Design notebook: a minibinder against a benzoate catabolism regulator

Target: Anaerobic benzoate catabolism transcriptional regulator, from Roseobacteraceae (possibly one domain of it).

Target sequence: MTSIKRLRKLKGWNQTTLAEASGLEQSTISKIERGWDGATIRSLSYIAEALEVPLYQLFVDDKELAELRLLEVFRTLPDERKQGWLDMARAVLDQHPPAEE

Starting binder, the first template: SNEEEDKEEYILNIFSYMIAIGMILVEYEKAKKNGESEEEIKKLKKELLKVAEELKEEMKKYFPEDSEAIKSLEKFIEFVKSL

Modelled complex:
């Protein structure tokens, strides 16, 4: 994730420093920065906390990854659980100006 | 423009909360199916409520309290509390 690398460098940190601050392994940080799609939301939350940014800032330069994670949720949730989640998503999209097409 | 960038950021912000909620729900469903301890399930429920309440506060910046979006989130929060 390009956002994590950029935010880390703004703090003057190397990958080892971020790993220590987030409680993760350096190899995990390296994989996530290179675009590993297996990162858990828990690991991303630890990284955001260490960088002192909201979780969404980890996706600013990686919007396609955010879209893939949304698709994973749709595929995985039982139908009864996802309806409320989908209703929220539709309401958010309906209030947004149309995306650049 | 700064306005277009600000709009993109807060939409991505809302969607990042929705991603987090969805992934925690998936973990919760797996924990129940696998028969994990009540402590682990309670921990996932607490995390889910925390993120849902944070999303609600963030959405109030953009949506009126009587909007479909806020009402849907409030129904979801009440559902989670009943688990």

Every structure and every binding outcome below was computed, not measured.

1. The first mutant carried E8Q, near the start of the binder's helix 1. It was about as likely to bind as the template, by the model, and was not carried forward. The model could not place either version on the target with confidence, so no contact at this position could be compared. The substitution removed a negative charge, but the result says little about whether that charge matters.

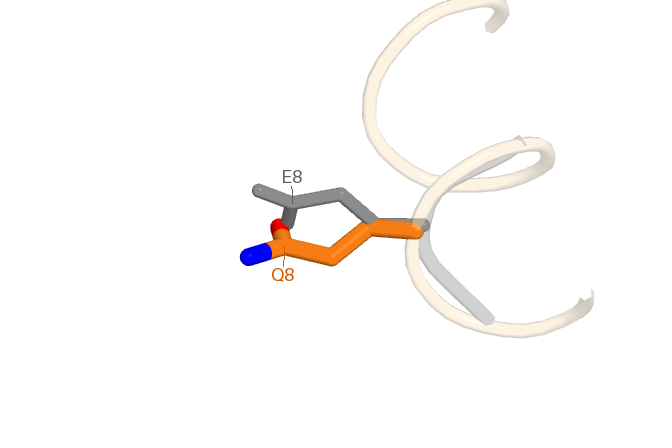
Close-up of E8Q with the old binder laid onto the new pose, old side chain gray and new one orange; target residues are blue in these close-ups, but none lies near enough to be drawn here. In every panel, a dashed line is a polar contact in that particular model; some don't hold up in repeat predictions, and the text doesn't count them.

2. The next mutant carried M23W, in the middle of helix 1. It was far more likely to bind, by the model, and became the new template. M23 had no reliable contacts to report, because the earlier design had no trustworthy placement. W23 packed against the target's F59, E72, V73 and T76. A likely reason is that the large aromatic ring covers more of this mostly nonpolar patch than methionine could.

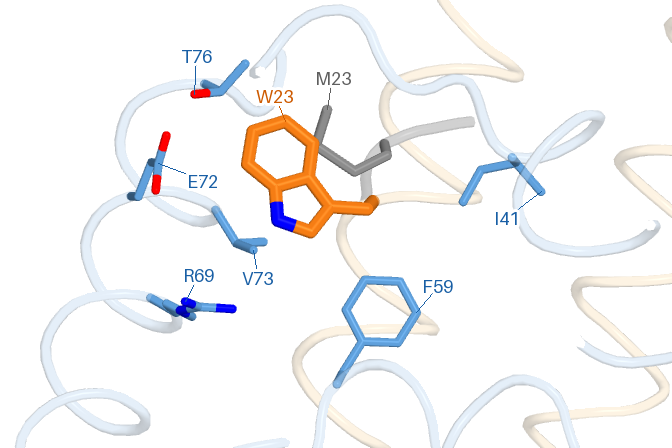
Close-up of M23W with the target's I41, F59, R69, E72, V73 and T76.

3. E27Q was tried one helical turn further along helix 1. The substitution was predicted to be very harmful, and the template was kept. E27 had packed on the target's T40 and I41, and its side chain had hydrogen-bonded to the backbone of I41. Q27 kept only the packing on I41. Elsewhere, W23 lost E72 and V73 while gaining I41, and M18 lost the target's W85. Losing the negative charge may have weakened the hold on this loop edge.

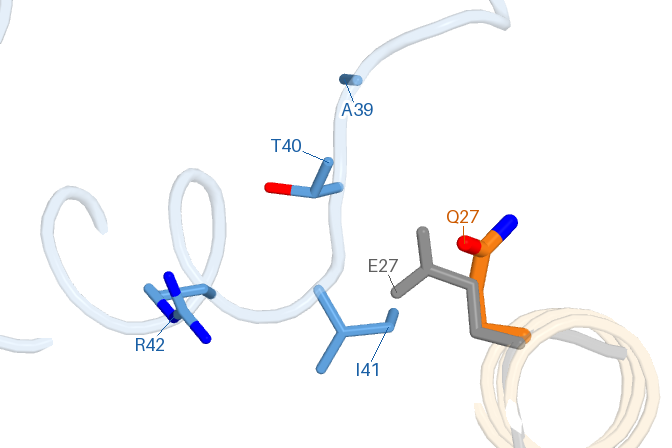
Close-up of E27Q with the target's A39, T40, I41 and R42.

4. F79V changed a residue near the end of helix 3. The mutant was less likely to bind, by the model, so F79 stayed. The phenylalanine had packed on the target's R81, whereas V79 made no steady contact with the target. M18 also lost W85, and L73 lost V92. Valine is smaller and has no ring, which probably left it unable to cover the arginine.

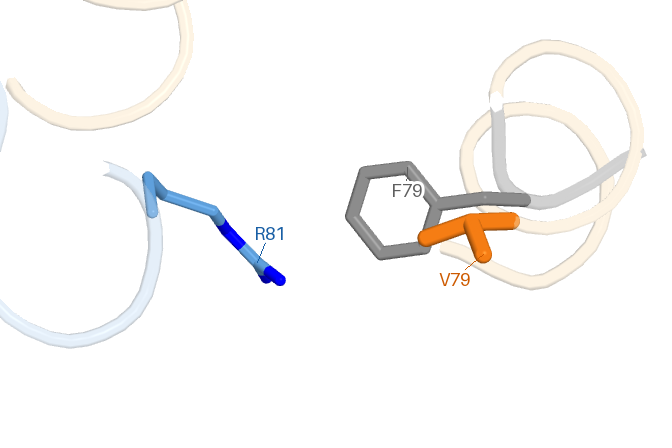
Close-up of F79V with the target's R81.

5. I24D placed an acidic side chain on helix 1, beside W23. It was predicted to be very harmful and was dropped. I24 had packed on the target's I41; with D24, the model no longer found a placement it could trust. A charged group is a poor partner for an isoleucine, which may explain the loss.

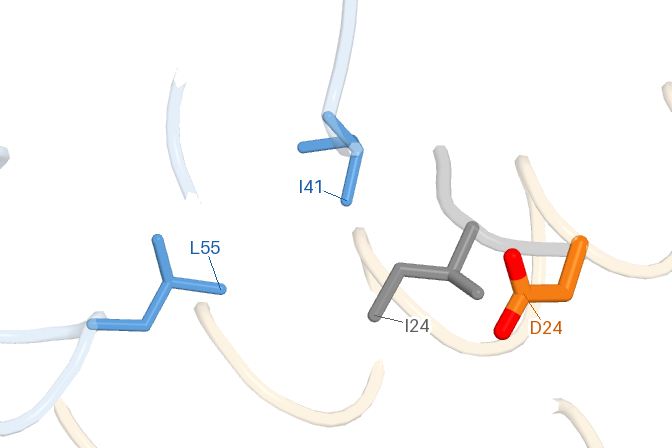
Close-up of I24D with the target's I41 and L55.

6. E27W + S72I combined a change on helix 1 with one on helix 3. The double mutant was far less likely to bind, by the model, and the template stood. E27 had held T40 and I41, including the hydrogen bond to the I41 backbone, while S72 had only grazed the target's M88 and A91. Neither new side chain had a dependable position. Tryptophan cannot replace glutamate's charge, but the pairing leaves each substitution's share unknown.

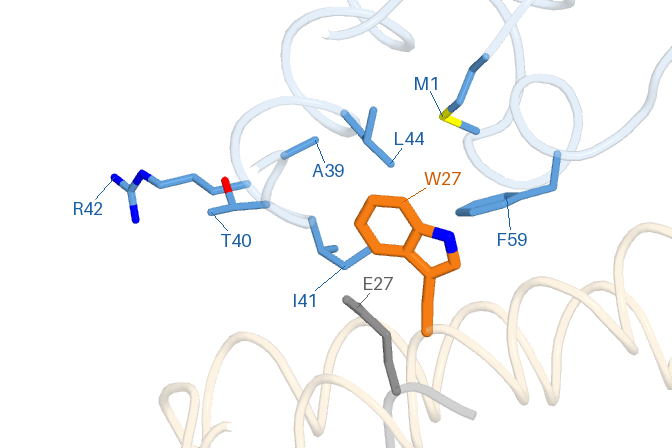
Close-up of E27W with the target's M1, A39, T40, I41, R42, L44 and F59.

7. L25N exchanged a nonpolar side chain for a polar one on helix 1. This substitution was predicted to be very harmful, and L25 was retained. Both L25 and N25 packed on the target's L77, so the direct contact did not vanish. Further away, the backbone hydrogen bond from A69 to the target's Q95 was lost, as was an unfavorable closeness between E29 and the target's E80. An amide probably suits a leucine less well, though the contacts only partly account for so large a drop.

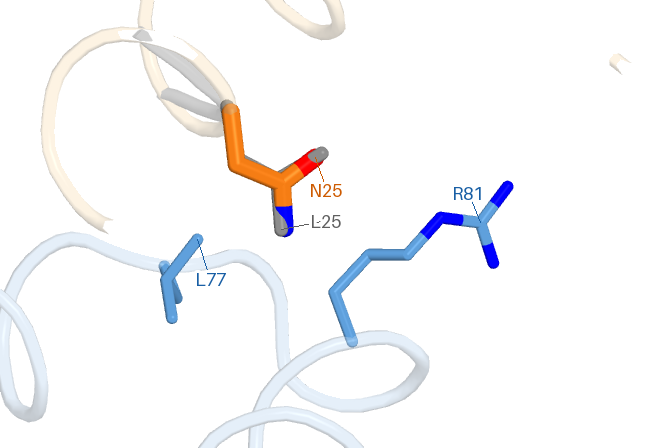
Close-up of L25N with the target's L77 and R81.

8. V51L lengthened a nonpolar side chain on helix 2. The mutant was far less likely to bind, by the model, and was not kept. V51 had made only slight contact with the target's L55, and with L51 the confident placement disappeared. The substitution preserves nonpolar character, and so light a contact does not explain the size of the loss.

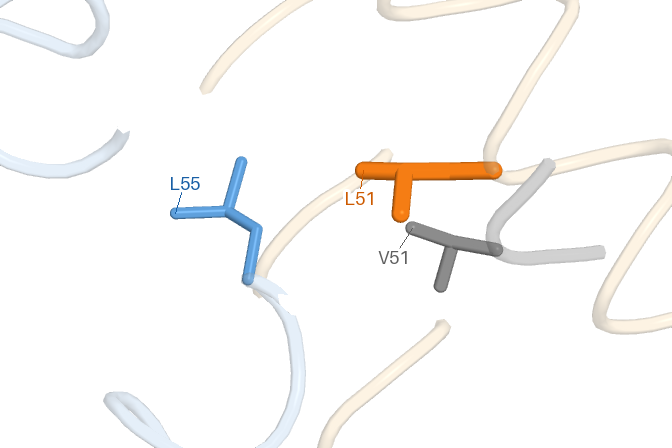
Close-up of V51L with the target's L55.

9. Y17H + F63L paired a helix 1 change with one in the loop before helix 3. Together they were predicted to be harmful, and the template was unchanged. H17 still packed on the target's Y56, as Y17 had. F63 had packed on Q95, H96 and P97, but L63 kept only H96. I14 also lost the target's L93, and L73 lost V92. The missing ring at 63 may have contributed, but the two effects were not separated.

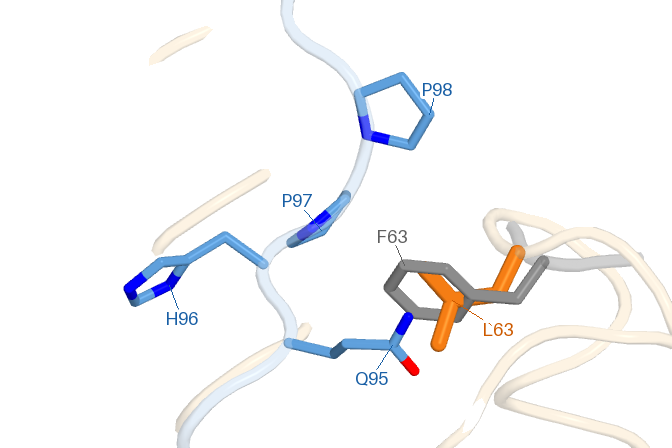
Close-up of F63L with the target's Q95, H96, P97 and P98.

10. N13G removed a side chain from helix 1. The mutant was less likely to bind, by the model, and N13 was restored. N13 had packed on the target's Y56, and G13 scarcely reached it. Glycine offers no side chain to cover the tyrosine and tends to loosen helices; either could have contributed.

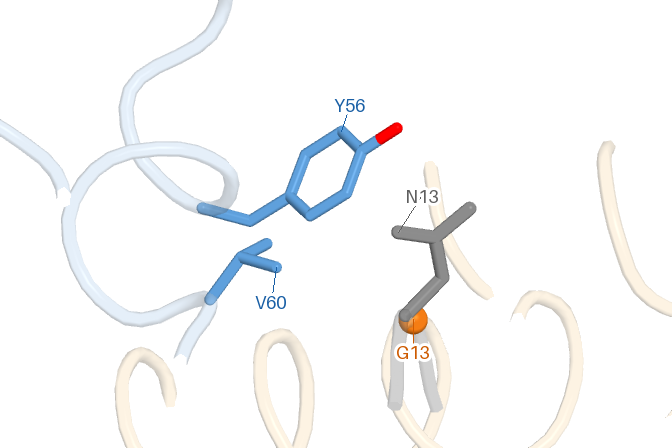
Close-up of N13G with the target's Y56 and V60.

11. I24Q returned to the position next to W23, this time with a polar, uncharged side chain. It was predicted to be very harmful, so I24 remained. The packing on the target's I41 was again replaced by a pose too uncertain to read. Since aspartate and glutamine both failed here, polarity itself, rather than charge alone, may be the problem.

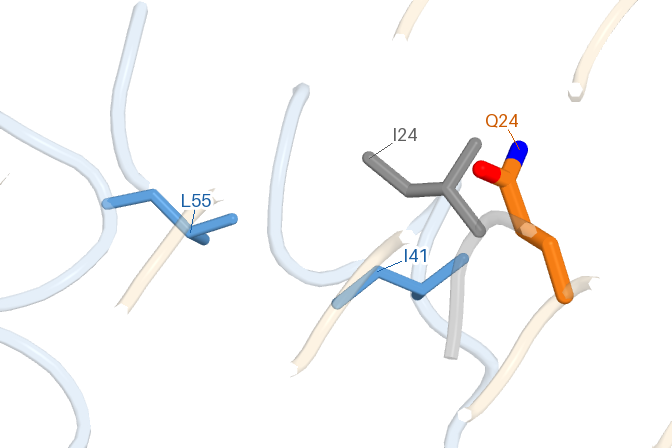
Close-up of I24Q with the target's I41 and L55.

12. E68P + A69Q altered two neighbors on helix 3. The double mutant was far less likely to bind, by the model, and neither change was carried forward. E68 had lightly touched the target's A91 and Q95; P68 touched only A91. A69 had packed on V92 and Q95 and used its backbone to hydrogen-bond to Q95, while Q69 had only faint contacts with A91, V92, D94 and H96. Proline commonly disrupts helices, a plausible cause, but the substitutions were not tested apart.

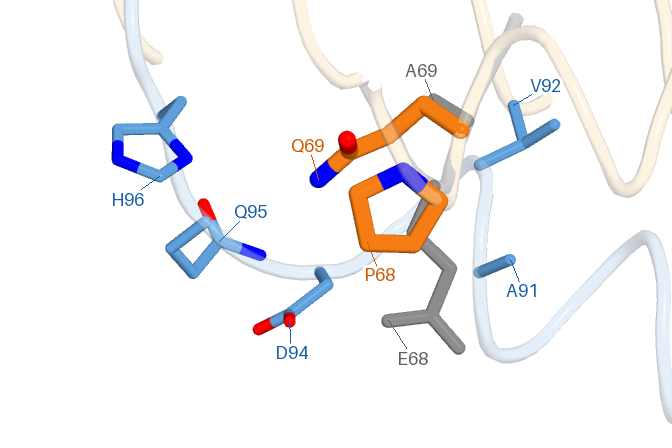
Close-up of E68P and A69Q with the target's A91, V92, D94, Q95 and H96.

13. E36Y swapped an acidic residue for an aromatic one in the loop between helices 1 and 2. It was predicted to be very harmful, and the template stayed in place. Neither E36 nor Y36 made a steady contact with the target. The interface therefore offers no explanation for the drop.

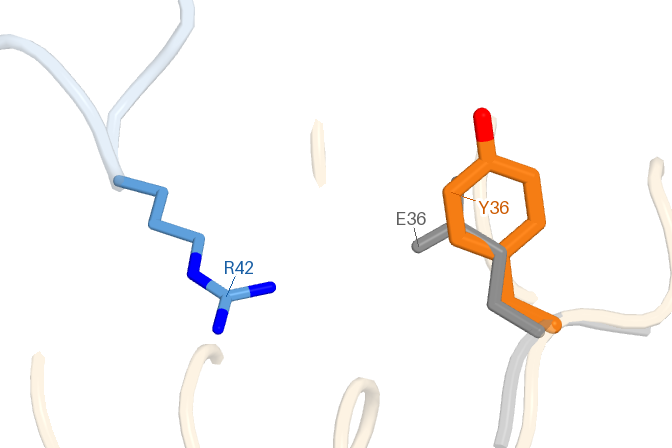
Close-up of E36Y with the target's R42.

14. I14M exchanged one nonpolar side chain for another on helix 1. The mutant was more likely to bind, by the model, and became the new template, now carrying M23W and I14M. I14 had packed on the target's L93, whereas M14 packed on V92. The binder's L55 also gained V92, and S72 gained M88. Methionine's longer, unbranched side chain may fit this nonpolar surface more easily.

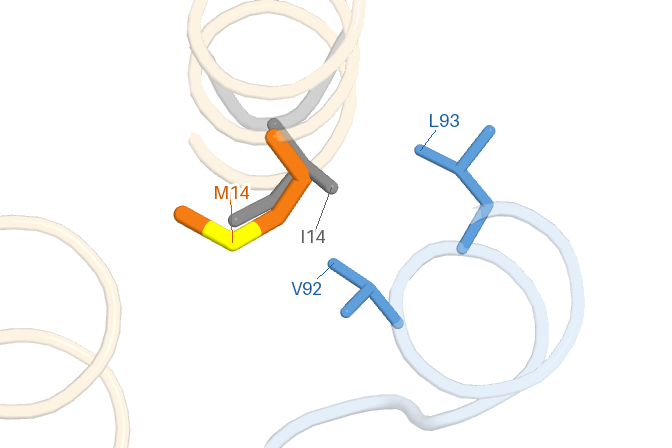
Close-up of I14M with the target's V92 and L93.

15. F15L traded an aromatic ring for a smaller nonpolar side chain next to M14. It was predicted to be harmful, and F15 was kept. F15 had packed on the target's A66, E67, L70 and L93; L15 retained only A66 and L93. I19 gained the target's W36, but I11 lost H96, E68 lost A91 and A69 lost V92. The smaller side chain probably spans less of this surface.

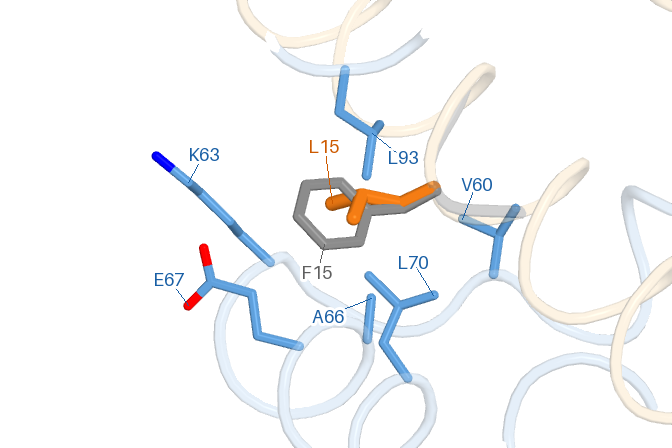
Close-up of F15L with the target's V60, K63, A66, E67, L70 and L93.

16. S16A + F63N joined a helix 1 change to one in the loop before helix 3. The pair was predicted to be helpful and was carried forward, giving a template with M23W, I14M, S16A and F63N. S16 had packed on the target's Y56 and V60; A16 covered these and F59. F63's packing on Q95, H96 and P97 gave way to a hydrogen bond from N63 to Q95. Y10 also gained packing and a hydrogen bond with Q95, while I11, A20 and E68 each lost a contact. Losing serine's polar group may suit the nonpolar surroundings, but the gain cannot be assigned to either substitution.

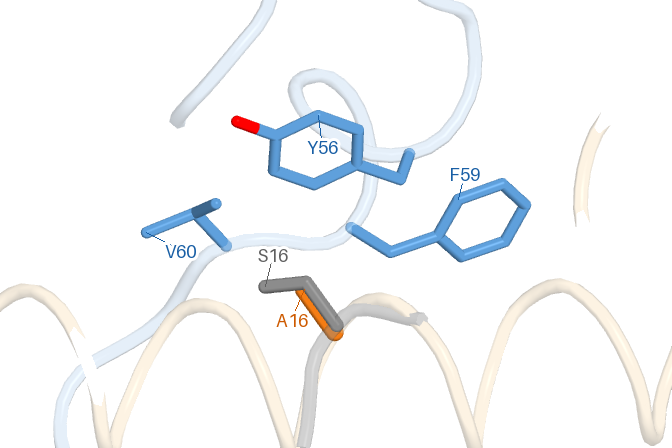
Close-up of S16A with the target's Y56, F59 and V60.

17. N13M + A20Q changed two helix 1 positions. The double mutant was far less likely to bind, by the model, and the template was retained. M13 kept N13's packing on the target's Y56, but position 20 moved from F59 to L55. L12, I19 and D66 gained contacts, whereas A16 lost V60, I24 lost I41 and E27 lost T40. The larger, polar glutamine may have disturbed its neighbors, although the pair does not isolate it.

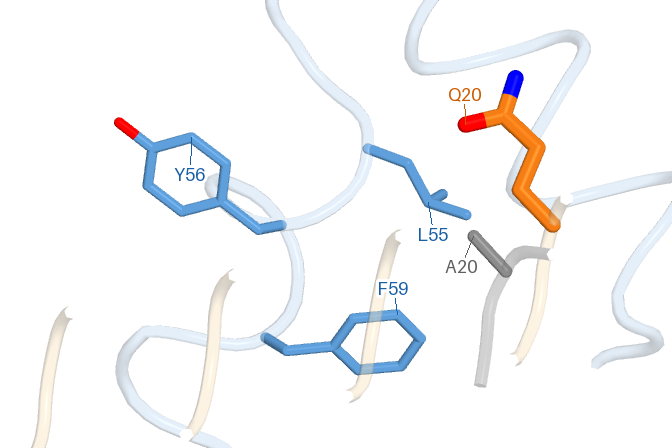
Close-up of A20Q with the target's L55, Y56 and F59.

18. A20V tested a slightly larger nonpolar side chain at the same position. It was predicted to be harmless, with no clear gain, and A20 remained in the template. A20 had packed on the target's F59; V20 reached L55, Y56 and F59. The additional contacts brought no predicted advantage, and the contact list does not show why.

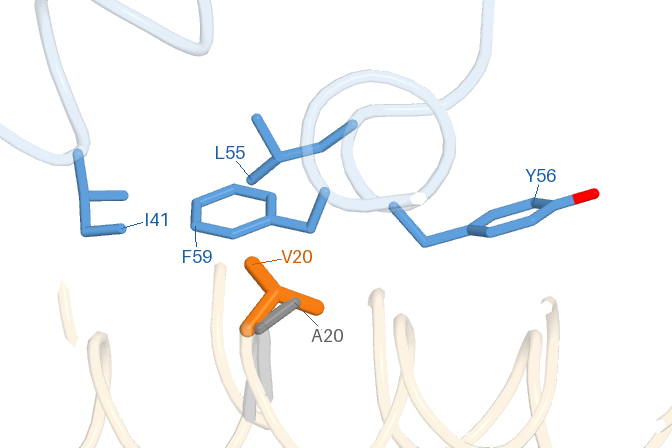
Close-up of A20V with the target's I41, L55, Y56 and F59.

19. V51D put a negative charge on helix 2. The mutant was far less likely to bind, by the model, and V51 was kept. The valine's light touch on the target's L55 was lost along with any confident placement. A charge is poorly matched to leucine, but V51L had failed too, so charge cannot be the whole explanation.

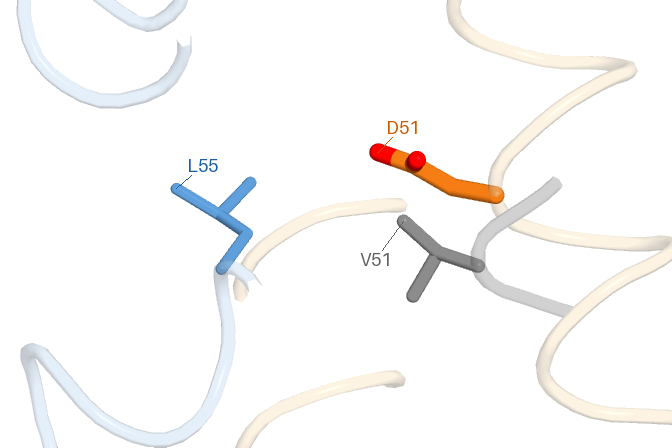
Close-up of V51D with the target's L55.

The best design was therefore the template from trial 16, with M23W, I14M, S16A and F63N. It was far more likely to bind than the starting binder, by the model, and its predicted interface was confident.

Final binder: SNEEEDKEEYILNMFAYMIAIGWILVEYEKAKKNGESEEEIKKLKKELLKVAEELKEEMKKYNPEDSEAIKSLEKFIEFVKSL

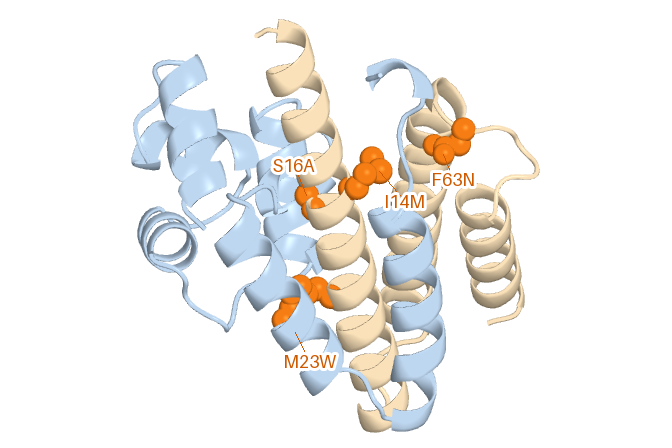
The whole final complex, with the target in pale blue, the binder in pale orange and the side chains that differ from the start as orange spheres.

What this target wants from a binder, as far as the predictions favor it, is a largely nonpolar helix 1 with a few well-placed polar groups. Position 23 favors a large aromatic side chain against the target's F59, V73 and T76. Position 24 should stay nonpolar beside I41, since both aspartate and glutamine were predicted to be very harmful. L25 is preferred over asparagine near L77. At 14, methionine was favored over isoleucine, and at 15 phenylalanine over leucine.

E27 is the polar exception: its charge and its hydrogen bond to the I41 backbone appear worth keeping. Glutamine failed there alone, while tryptophan failed only in company with S72I. N13 is favored over glycine; methionine there remains unresolved because it was tested with A20Q. Position 20 accepts alanine or valine, with glutamine doubtful for the same reason.

Alanine at 16 and asparagine at 63 are favored as a pair, without separate credit. On helix 3, F79 is preferred over valine against R81, and the E68P + A69Q pair is best avoided. V51 and E36 also deserve caution: their substitutions were predicted to be very harmful, for reasons the contacts do not reveal. E8 remains open, having been tested only before a confident pose existed.